Client: A proline in a target loop sits against the leucines of my antibody Fv, with helical surface nearby. The target is a DUF433 domain-containing protein from Halobacteria, possibly just one domain of it.

Target sequence: MFGNARILLNHLNNKYGIVMVRVVETEGVLGGKPRIKGTRVSAEQVYEMYRQKDMSPTEIAEILPSVDLEGVESAIMYEQSC

Starting Fv: VH: QVQLQESGAELVRPGASVKLSCKASGYDLDDLLLNWVKQRPGQGLEWIGNIDLTNGKTNYNQKFKDKATLTVDKSSNTAYIQLSSPTSEDSAVYYCTRLDNYLDYWGQGTTLTVSA VL: DIQLTQSPALMSASPGEKVTMTCSASSSVYYVYWYQQKPRSSPKPWIYLTSNLVSGVPARFSGSGSGTSYSLTISSMEAEDAATYYCQQVSNRLYTFGGGTKLELK

Backbone model:
């Protein structure tokens, strides 16, 4: 249960102007799977790279240059909160 | 759906300036990283570099940094590749292609012939 | 820079035969991508992240591998599979392709 991470992210966004919401769901794109906004890169794909391939967020962004580091970090946090 | 329309075939003499274009249209143009790929018969595919249509930021293959210059016109969603001092080694098909999770949309290719 | 070596450069297969082609990297990479190209046509994405089929690619295709050794397999050759297949990798924002494997129908 990682509901506290979502509450903390909302507080940081409000207090410091940090925008961490880069993961969207769109019917008809990747079957509605959570993805990094503006791409066909699912959050699940990023998390698999992070956990199963032991890639750093920077290394992931180097392989998937259609996403930036903030997008990669958002996808990882999204999957960890599930 | 993204469409990539490349300029028509070119025949040039060595040293003549040449500039090829790739116009992007359709859906999902808000994060468009366009790549240029060279294909000579018998040599397969070579990545030249890419350019962000939004801000003009480029990444080049070191092999092509002194040969190719990538630019954009943001108002028309058009990317360009200019080849310096063309030689017969530059005769090839030049593709533009979008990078997302992989090179998902490809233009039809522009044939460049540099005559003797 | 990482070099990708594809083997064989040229092969043929009869309908129904199992086809396997390889892509060897000069040093370890995380993933390999595959593209199919037919004459007078642009390359098409085929397999991404080593083993994921691009939408519309027939289930008879598969990709596998890790480290420096990767392969593309067709479980049962079909006439439409005759094409040239290129492997590709990205490392340090540099994209490199293998030299290709031309697959002909026997």
């Amino acid at each position: 249960m990682f509901g506290n991470a979502r509450i903390l992210l909302n507080h940081l966004n409000n207090k410091y102007g940090i925008v961490m919401v880069r993961v969207v769901e769109t019917e008809g794109v990747l079957g509605g799977k959570p993805r990094i906004k503006g791409t066909r890169v699912s959050a699940e794909q990023v998390y698999e790279m992070y956990r199963q391939k032991d890639m750093s967020p920077t290394e992931i962004a180097e392989i998937l240059p259609s996403v930036d580091l903030e997008g990669v970090e958002s996808a990882i946090m999204y999957e960890q909160s599930c | 759906q993204v469409q990539l329309q490349e300029s028509g075939a070119e025949l040039v003499r060595p040293g003549a300036s040449v500039k090829l274009s790739c116009k992007a249209s359709g859906y999902d143009l808000d994060d468009l990283l366009l790549n240029w790929v060279k294909q000579r018969p018998g040599q397969g595919l070579e990545w030249i570099g890419n350019i962000d249509l939004t801000n003009g930021k480029t990444n080049y293959n070191q092999k092509f940094k002194d040969k190719a210059t990538l630019t954009v016109d943001k108002s028309s969603n058009t990317a360009y590749i200019q080849l310096s001092s063309p030689t017969s080694e530059d005769s090839a098909v030049y593709y533009c292609t979008r990078l997302d999770n992989y090179l998902d949309y490809w233009g039809q290719g522009t044939t460049l012939t540099v005559s003797a | 820079d990482i070099q990708l070596t594809q083997s064989p450069a040229l092969m043929s297969a009869s309908p129904g035969e199992k086809v396997t082609m390889t892509c060897s990297a000069s040093s370890s990479v995380y993933y390999v991508y595959w593209y199919q190209q037919k004459p007078r046509s642009s390359p098409k994405p085929w397999i991404y992240l080593t083993s994921n089929l691009v939408s519309g690619v027939p289930a008879r295709f598969s990709g596998s591998g890790s480290g420096t050794s990767y392969s593309l397999t067709i479980s049962s050759m079909e006439a439409e599979d005759a094409a040239t297949y290129y492997c590709q990798q990205v490392s340090n924002r540099l994209y490199t392709f293998g030299g290709g494997t031309k697959l002909e129908l026997k």

Consultant: That is target P65, numbering sequentially along each chain, as we also do for the antibody. All structures and effects on binding here come from computer modelling, not measurement.

Client: The first candidate is heavy-chain D31K. The aspartate only grazes target S66.

Consultant: It ranks higher than the start and becomes the reference, the best design so far, on which we build. Lysine rests against target S66, probably thanks to its longer reach.

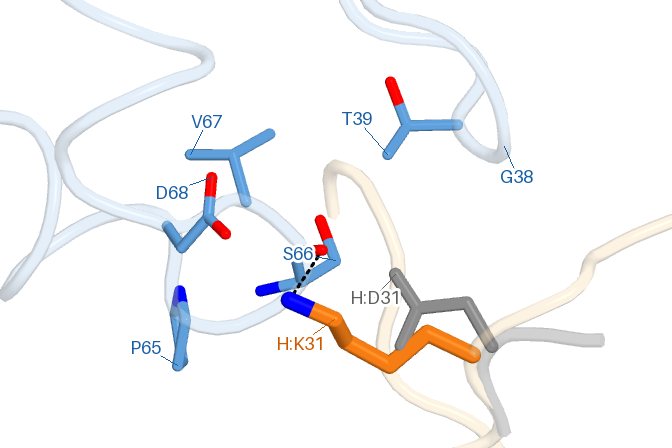
Heavy-chain D31K, with the old side chain gray, the new one orange, and target residues including P65 and S66 blue. These views use one predicted model apiece and draw its polar contacts as dashes; the description keeps to bonds found in a majority of the models.

Client: What about light-chain Y31A? That tyrosine lies against target M49 and K53.

Consultant: Predicted binding is far weaker, and no reliable pose emerges. Alanine presumably cannot cover the methionine and the lysine's hydrocarbon stem as a ring does.

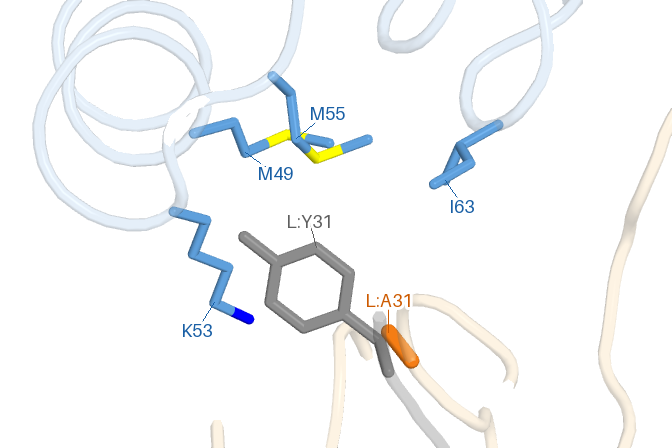
Light-chain Y31A with target M49, K53, M55 and I63.

Client: Light-chain Y48E changes a framework residue that brushes target Q45.

Consultant: This candidate ranks lower. Glutamate finds no lasting contact, and heavy-chain N101 loses touch with target V41, so the tyrosine may support the neighbouring CDR-H3 loop.

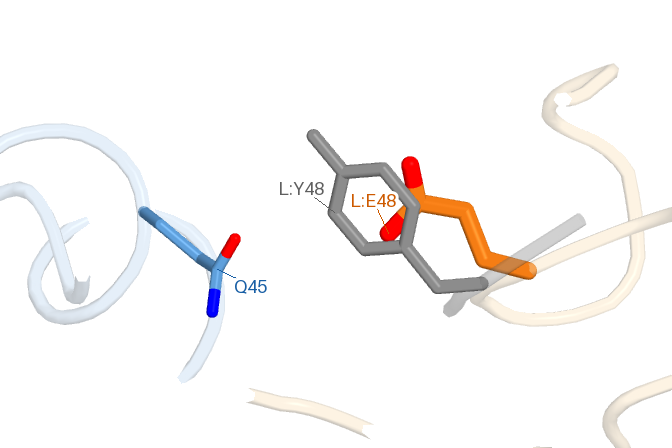
Light-chain Y48E beside target Q45.

Client: And heavy-chain D30G/light-chain Y30E? The aspartate skims target K37 and G38. The tyrosine contacts target M55, E59 and I63, hydrogen-bonding to E59.

Consultant: The pair is predicted to destabilize the complex greatly, leaving its arrangement uncertain. Glutamate might repel target E59, but neither mutation is tested alone.

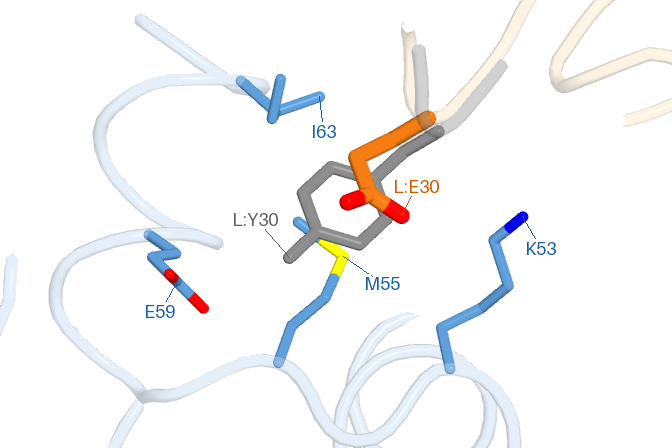
Light-chain Y30E with target M55, E59 and I63.

Client: Heavy-chain L99N replaces a CDR-H3 leucine resting on target P65.

Consultant: The modelled interaction gets stronger, making this the reference. Asparagine keeps the proline contact. Heavy-chain D100 trades its backbone hydrogen bond to target S66 for packing, while the light-chain Y30 backbone bonds to target K53. A polar residue may let the loops settle better.

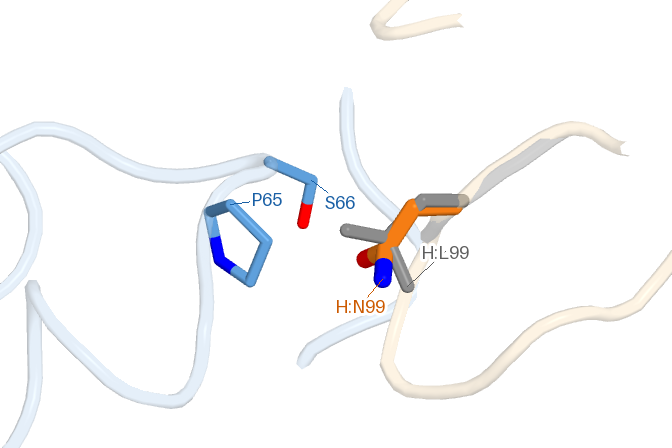
Heavy-chain L99N beside target P65 and S66.

Client: How does heavy-chain R98Y/light-chain Y30R fare? The arginine has no consistent target contact, while the tyrosine engages target K53, M55 and E59.

Consultant: It ranks far lower, with no dependable pose. Losing the light-chain ring or disturbing the base of CDR-H3 could each be responsible.

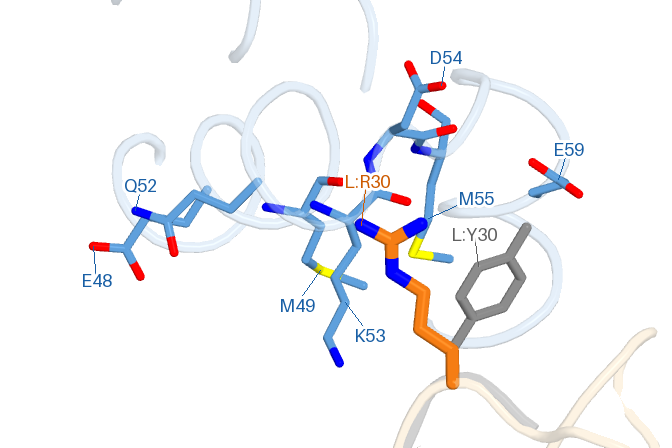
Light-chain Y30R laid onto the earlier design's pose, near target K53, M55 and E59.

Client: Take heavy-chain L29G/K31S. The leucine makes no regular target contact, and the lysine now only brushes target S66.

Consultant: Predicted binding is stronger, and both mutations join the reference. Glycine grazes target G38, and serine forms a backbone-to-backbone hydrogen bond with it. Heavy-chain D30 gains a salt bridge to target R35, heavy-chain N101 bonds to the target R40 backbone, and light-chain V90 reaches target P65, though some contacts fade, including heavy-chain N99 against that proline. Smaller residues plausibly let CDR-H1 approach more closely, but the credit belongs to the pair.

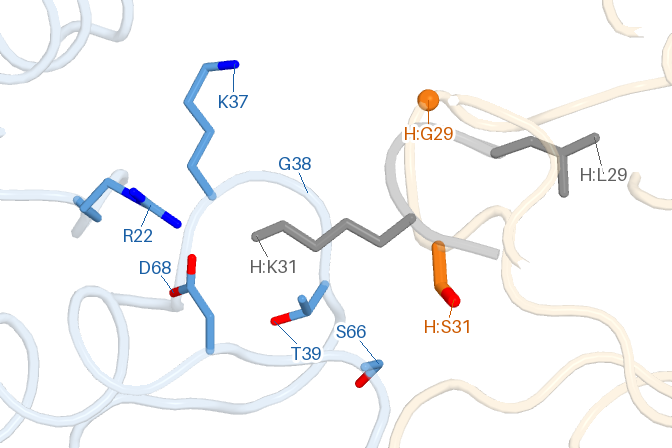
Heavy-chain L29G/K31S with target K37, G38, T39 and S66.

Client: What happens with light-chain R93Q? The arginine hydrogen-bonds to the backbone of target A61, P65 and V67, lies against E62 and P65, and pairs backbones with E62.

Consultant: The modelled interaction gets weaker. Only the target E62 contacts survive. Glutamine probably lacks the reach and the hydrogen-bond donors to serve several backbone carbonyls at once.

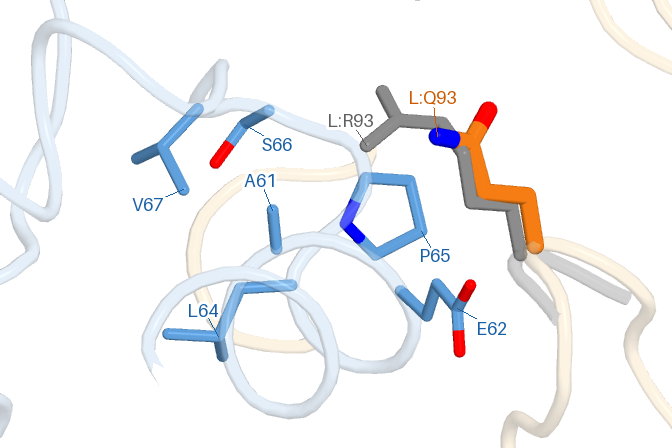
Light-chain R93Q with target A61, E62, P65 and V67.

Client: Light-chain Y30E/Y31L replaces adjacent tyrosines. The first touches target M55 and E59, the second M49, K53 and I63.

Consultant: Predicted binding is much weaker, and the Fv cannot be placed with confidence. Lost aromatic surface and repulsion from target E59 are both plausible causes, which this pair cannot separate.

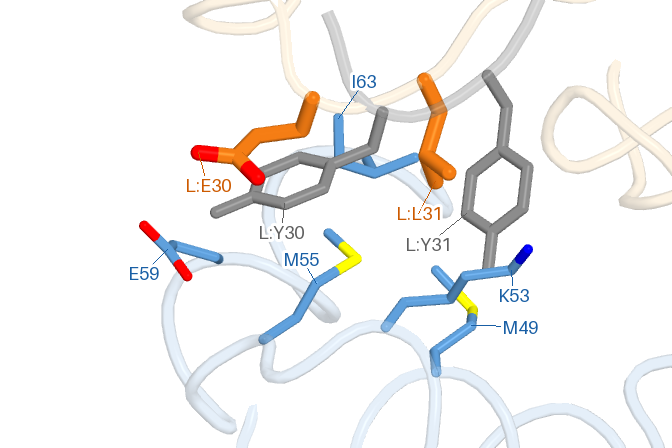
Light-chain Y30E/Y31L with target M49, K53, M55, E59 and I63.

Client: And light-chain Y31M alone, where the ring meets target M49, K53 and I63?

Consultant: It ranks far lower. Yet methionine touches the same residues, and light-chain Y30 gains target I63. The contacts do not explain the drop; perhaps a flat, rigid ring fits better than a flexible chain.

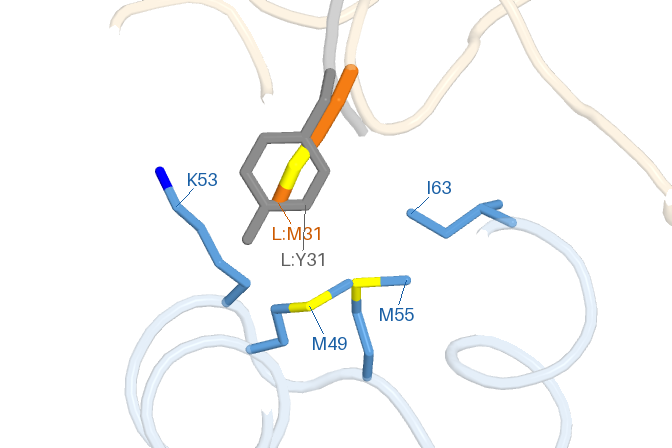
Light-chain Y31M among target M49, K53 and I63.

Client: Light-chain R93P replaces the arginine bonded to the target backbone at A61, E62, P65 and V67.

Consultant: That is predicted to destabilize the complex. Proline holds no lasting contact. Light-chain N92 takes over at target E62, but apparently cannot make up for the arginine's side-chain hydrogen bonds.

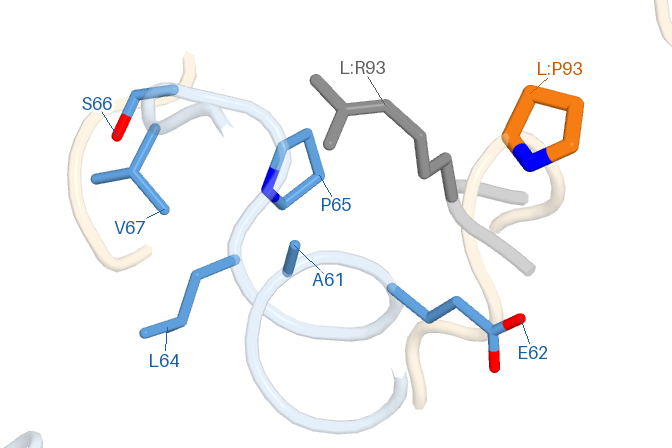
Light-chain R93P with target A61, E62, P65 and V67.

Client: Light-chain Y31H puts another ring where tyrosine meets target M49, K53 and I63.

Consultant: The modelled interaction gets much weaker. Histidine lies against target K53 and M55 in a shifted pose. Heavy-chain L32 and D100 find new contacts, but heavy-chain S31 loses its bond to target G38. This smaller, more polar ring seems unable to fill the tyrosine's place.

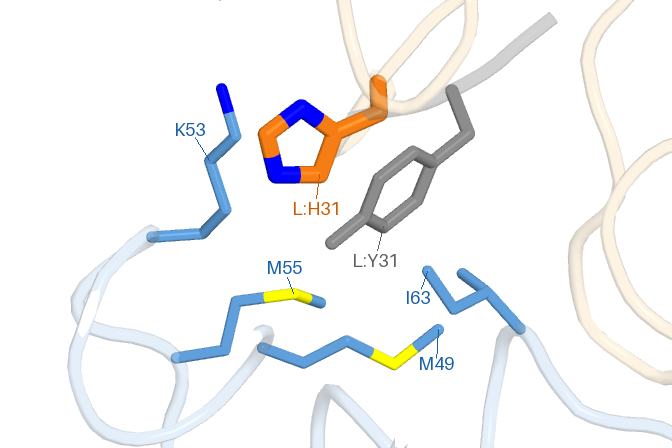
Light-chain Y31H with target M49, K53, M55 and I63.

Client: What of light-chain Y33N? This tyrosine only skims target I63 and L64.

Consultant: It ranks far lower. Asparagine has no stable target contact, the pose moves, and heavy-chain D100 and N101 lose their bonds to the target R40 backbone. I infer that the tyrosine braces CDR-H3.

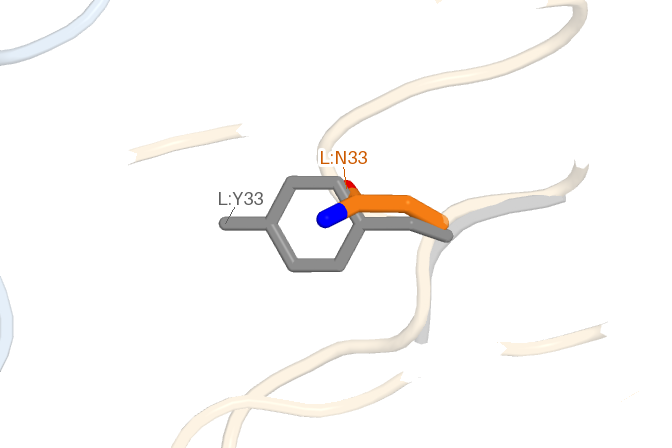
Light-chain Y33N, with the old binder laid onto the new pose and no target residue close enough to draw.

Client: Heavy-chain N99D adds a charge where asparagine lightly touches target P65 and S66.

Consultant: It is predicted to stabilize the complex and becomes the reference. Aspartate makes the same light contacts, so they leave the gain unexplained. Electrostatics or loop shape may contribute.

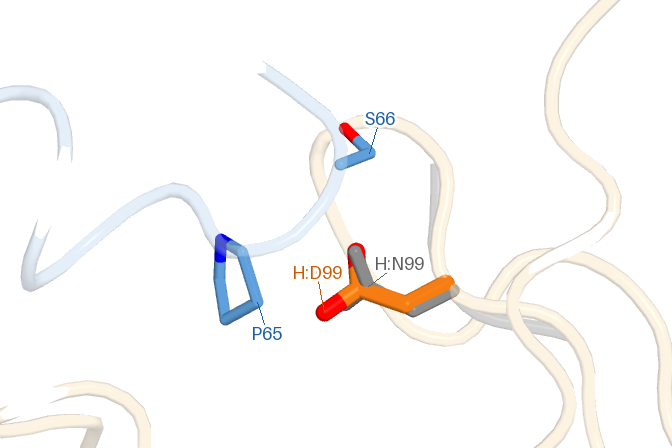
Heavy-chain N99D beside target P65 and S66.

Client: Light-chain V90G changes the valine sitting against target I63 and P65.

Consultant: Predicted binding is weaker. Glycine merely grazes target I63, and light-chain R93 loses its bonds to target A61 and P65. Valine likely both fills a hydrophobic space and steadies CDR-L3.

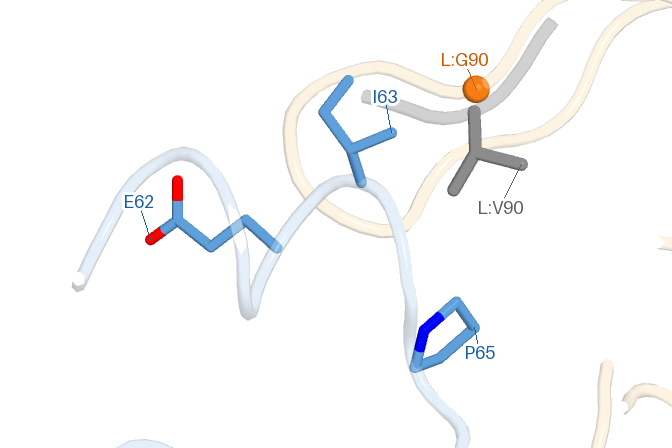
Light-chain V90G with target E62, I63 and P65.

Client: And light-chain Y30F/V90P? The tyrosine contacts target M55 and hydrogen-bonds to E59, while the valine meets target I63 and P65.

Consultant: This candidate ranks lower. Phenylalanine keeps the packing and gains a backbone bond to target K53, but the hydrogen bond to E59 is gone. Proline retains only target I63, and light-chain R93 releases target V67. Either mutation could account for the decline.

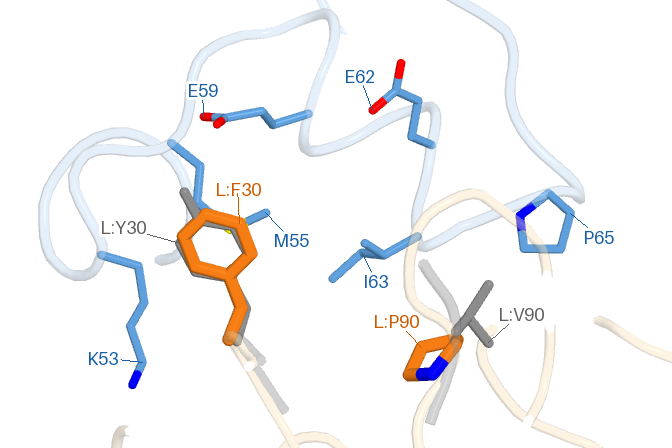
Light-chain Y30F/V90P with target M55, E59, I63 and P65.

Client: Which design is best overall?

Consultant: The one carrying heavy-chain L29G/D31S/L99D relative to the start, with the light chain unchanged. It ranks far higher than the starting Fv, and its interface is predicted with confidence.

Final Fv: VH: QVQLQESGAELVRPGASVKLSCKASGYDGDSLLLNWVKQRPGQGLEWIGNIDLTNGKTNYNQKFKDKATLTVDKSSNTAYIQLSSPTSEDSAVYYCTRDDNYLDYWGQGTTLTVSA VL: DIQLTQSPALMSASPGEKVTMTCSASSSVYYVYWYQQKPRSSPKPWIYLTSNLVSGVPARFSGSGSGTSYSLTISSMEAEDAATYYCQQVSNRLYTFGGGTKLELK

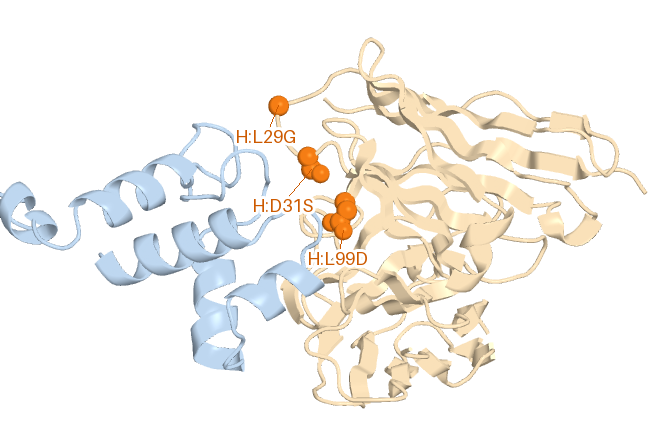
The whole final complex, with the target pale blue, the binder pale orange, and side chains that differ from the start as orange spheres.

Client: So what does this target want from a binder?

Consultant: The predictions favor tyrosines over the target patch of M49, K53, M55, E59 and I63. The case is clearest for light-chain Y31, where alanine, methionine and histidine all rank far lower. Light-chain Y30 also looks useful, though it changes only in pairs.

Around target P65, they favor arginine at light-chain 93 to bond with the target backbone, and a hydrophobic valine at light-chain 90. Heavy-chain L33 and light-chain Y95 also rest on that proline, but are untested. At heavy-chain 99, aspartate is preferred to asparagine, and asparagine to leucine.

Along the target loop from R35 to V41, they favor the small heavy-chain pair G29 and S31, with heavy-chain D30 forming a salt bridge. Heavy-chain D100 and N101, also untested, supply hydrogen bonds to target R40 and Q45.

Avoid shortening light-chain R93, hollowing out light-chain V90, or putting smaller polar residues in place of light-chain Y33 and Y48. Those tyrosines hardly meet the target, yet appear to support the residues that do.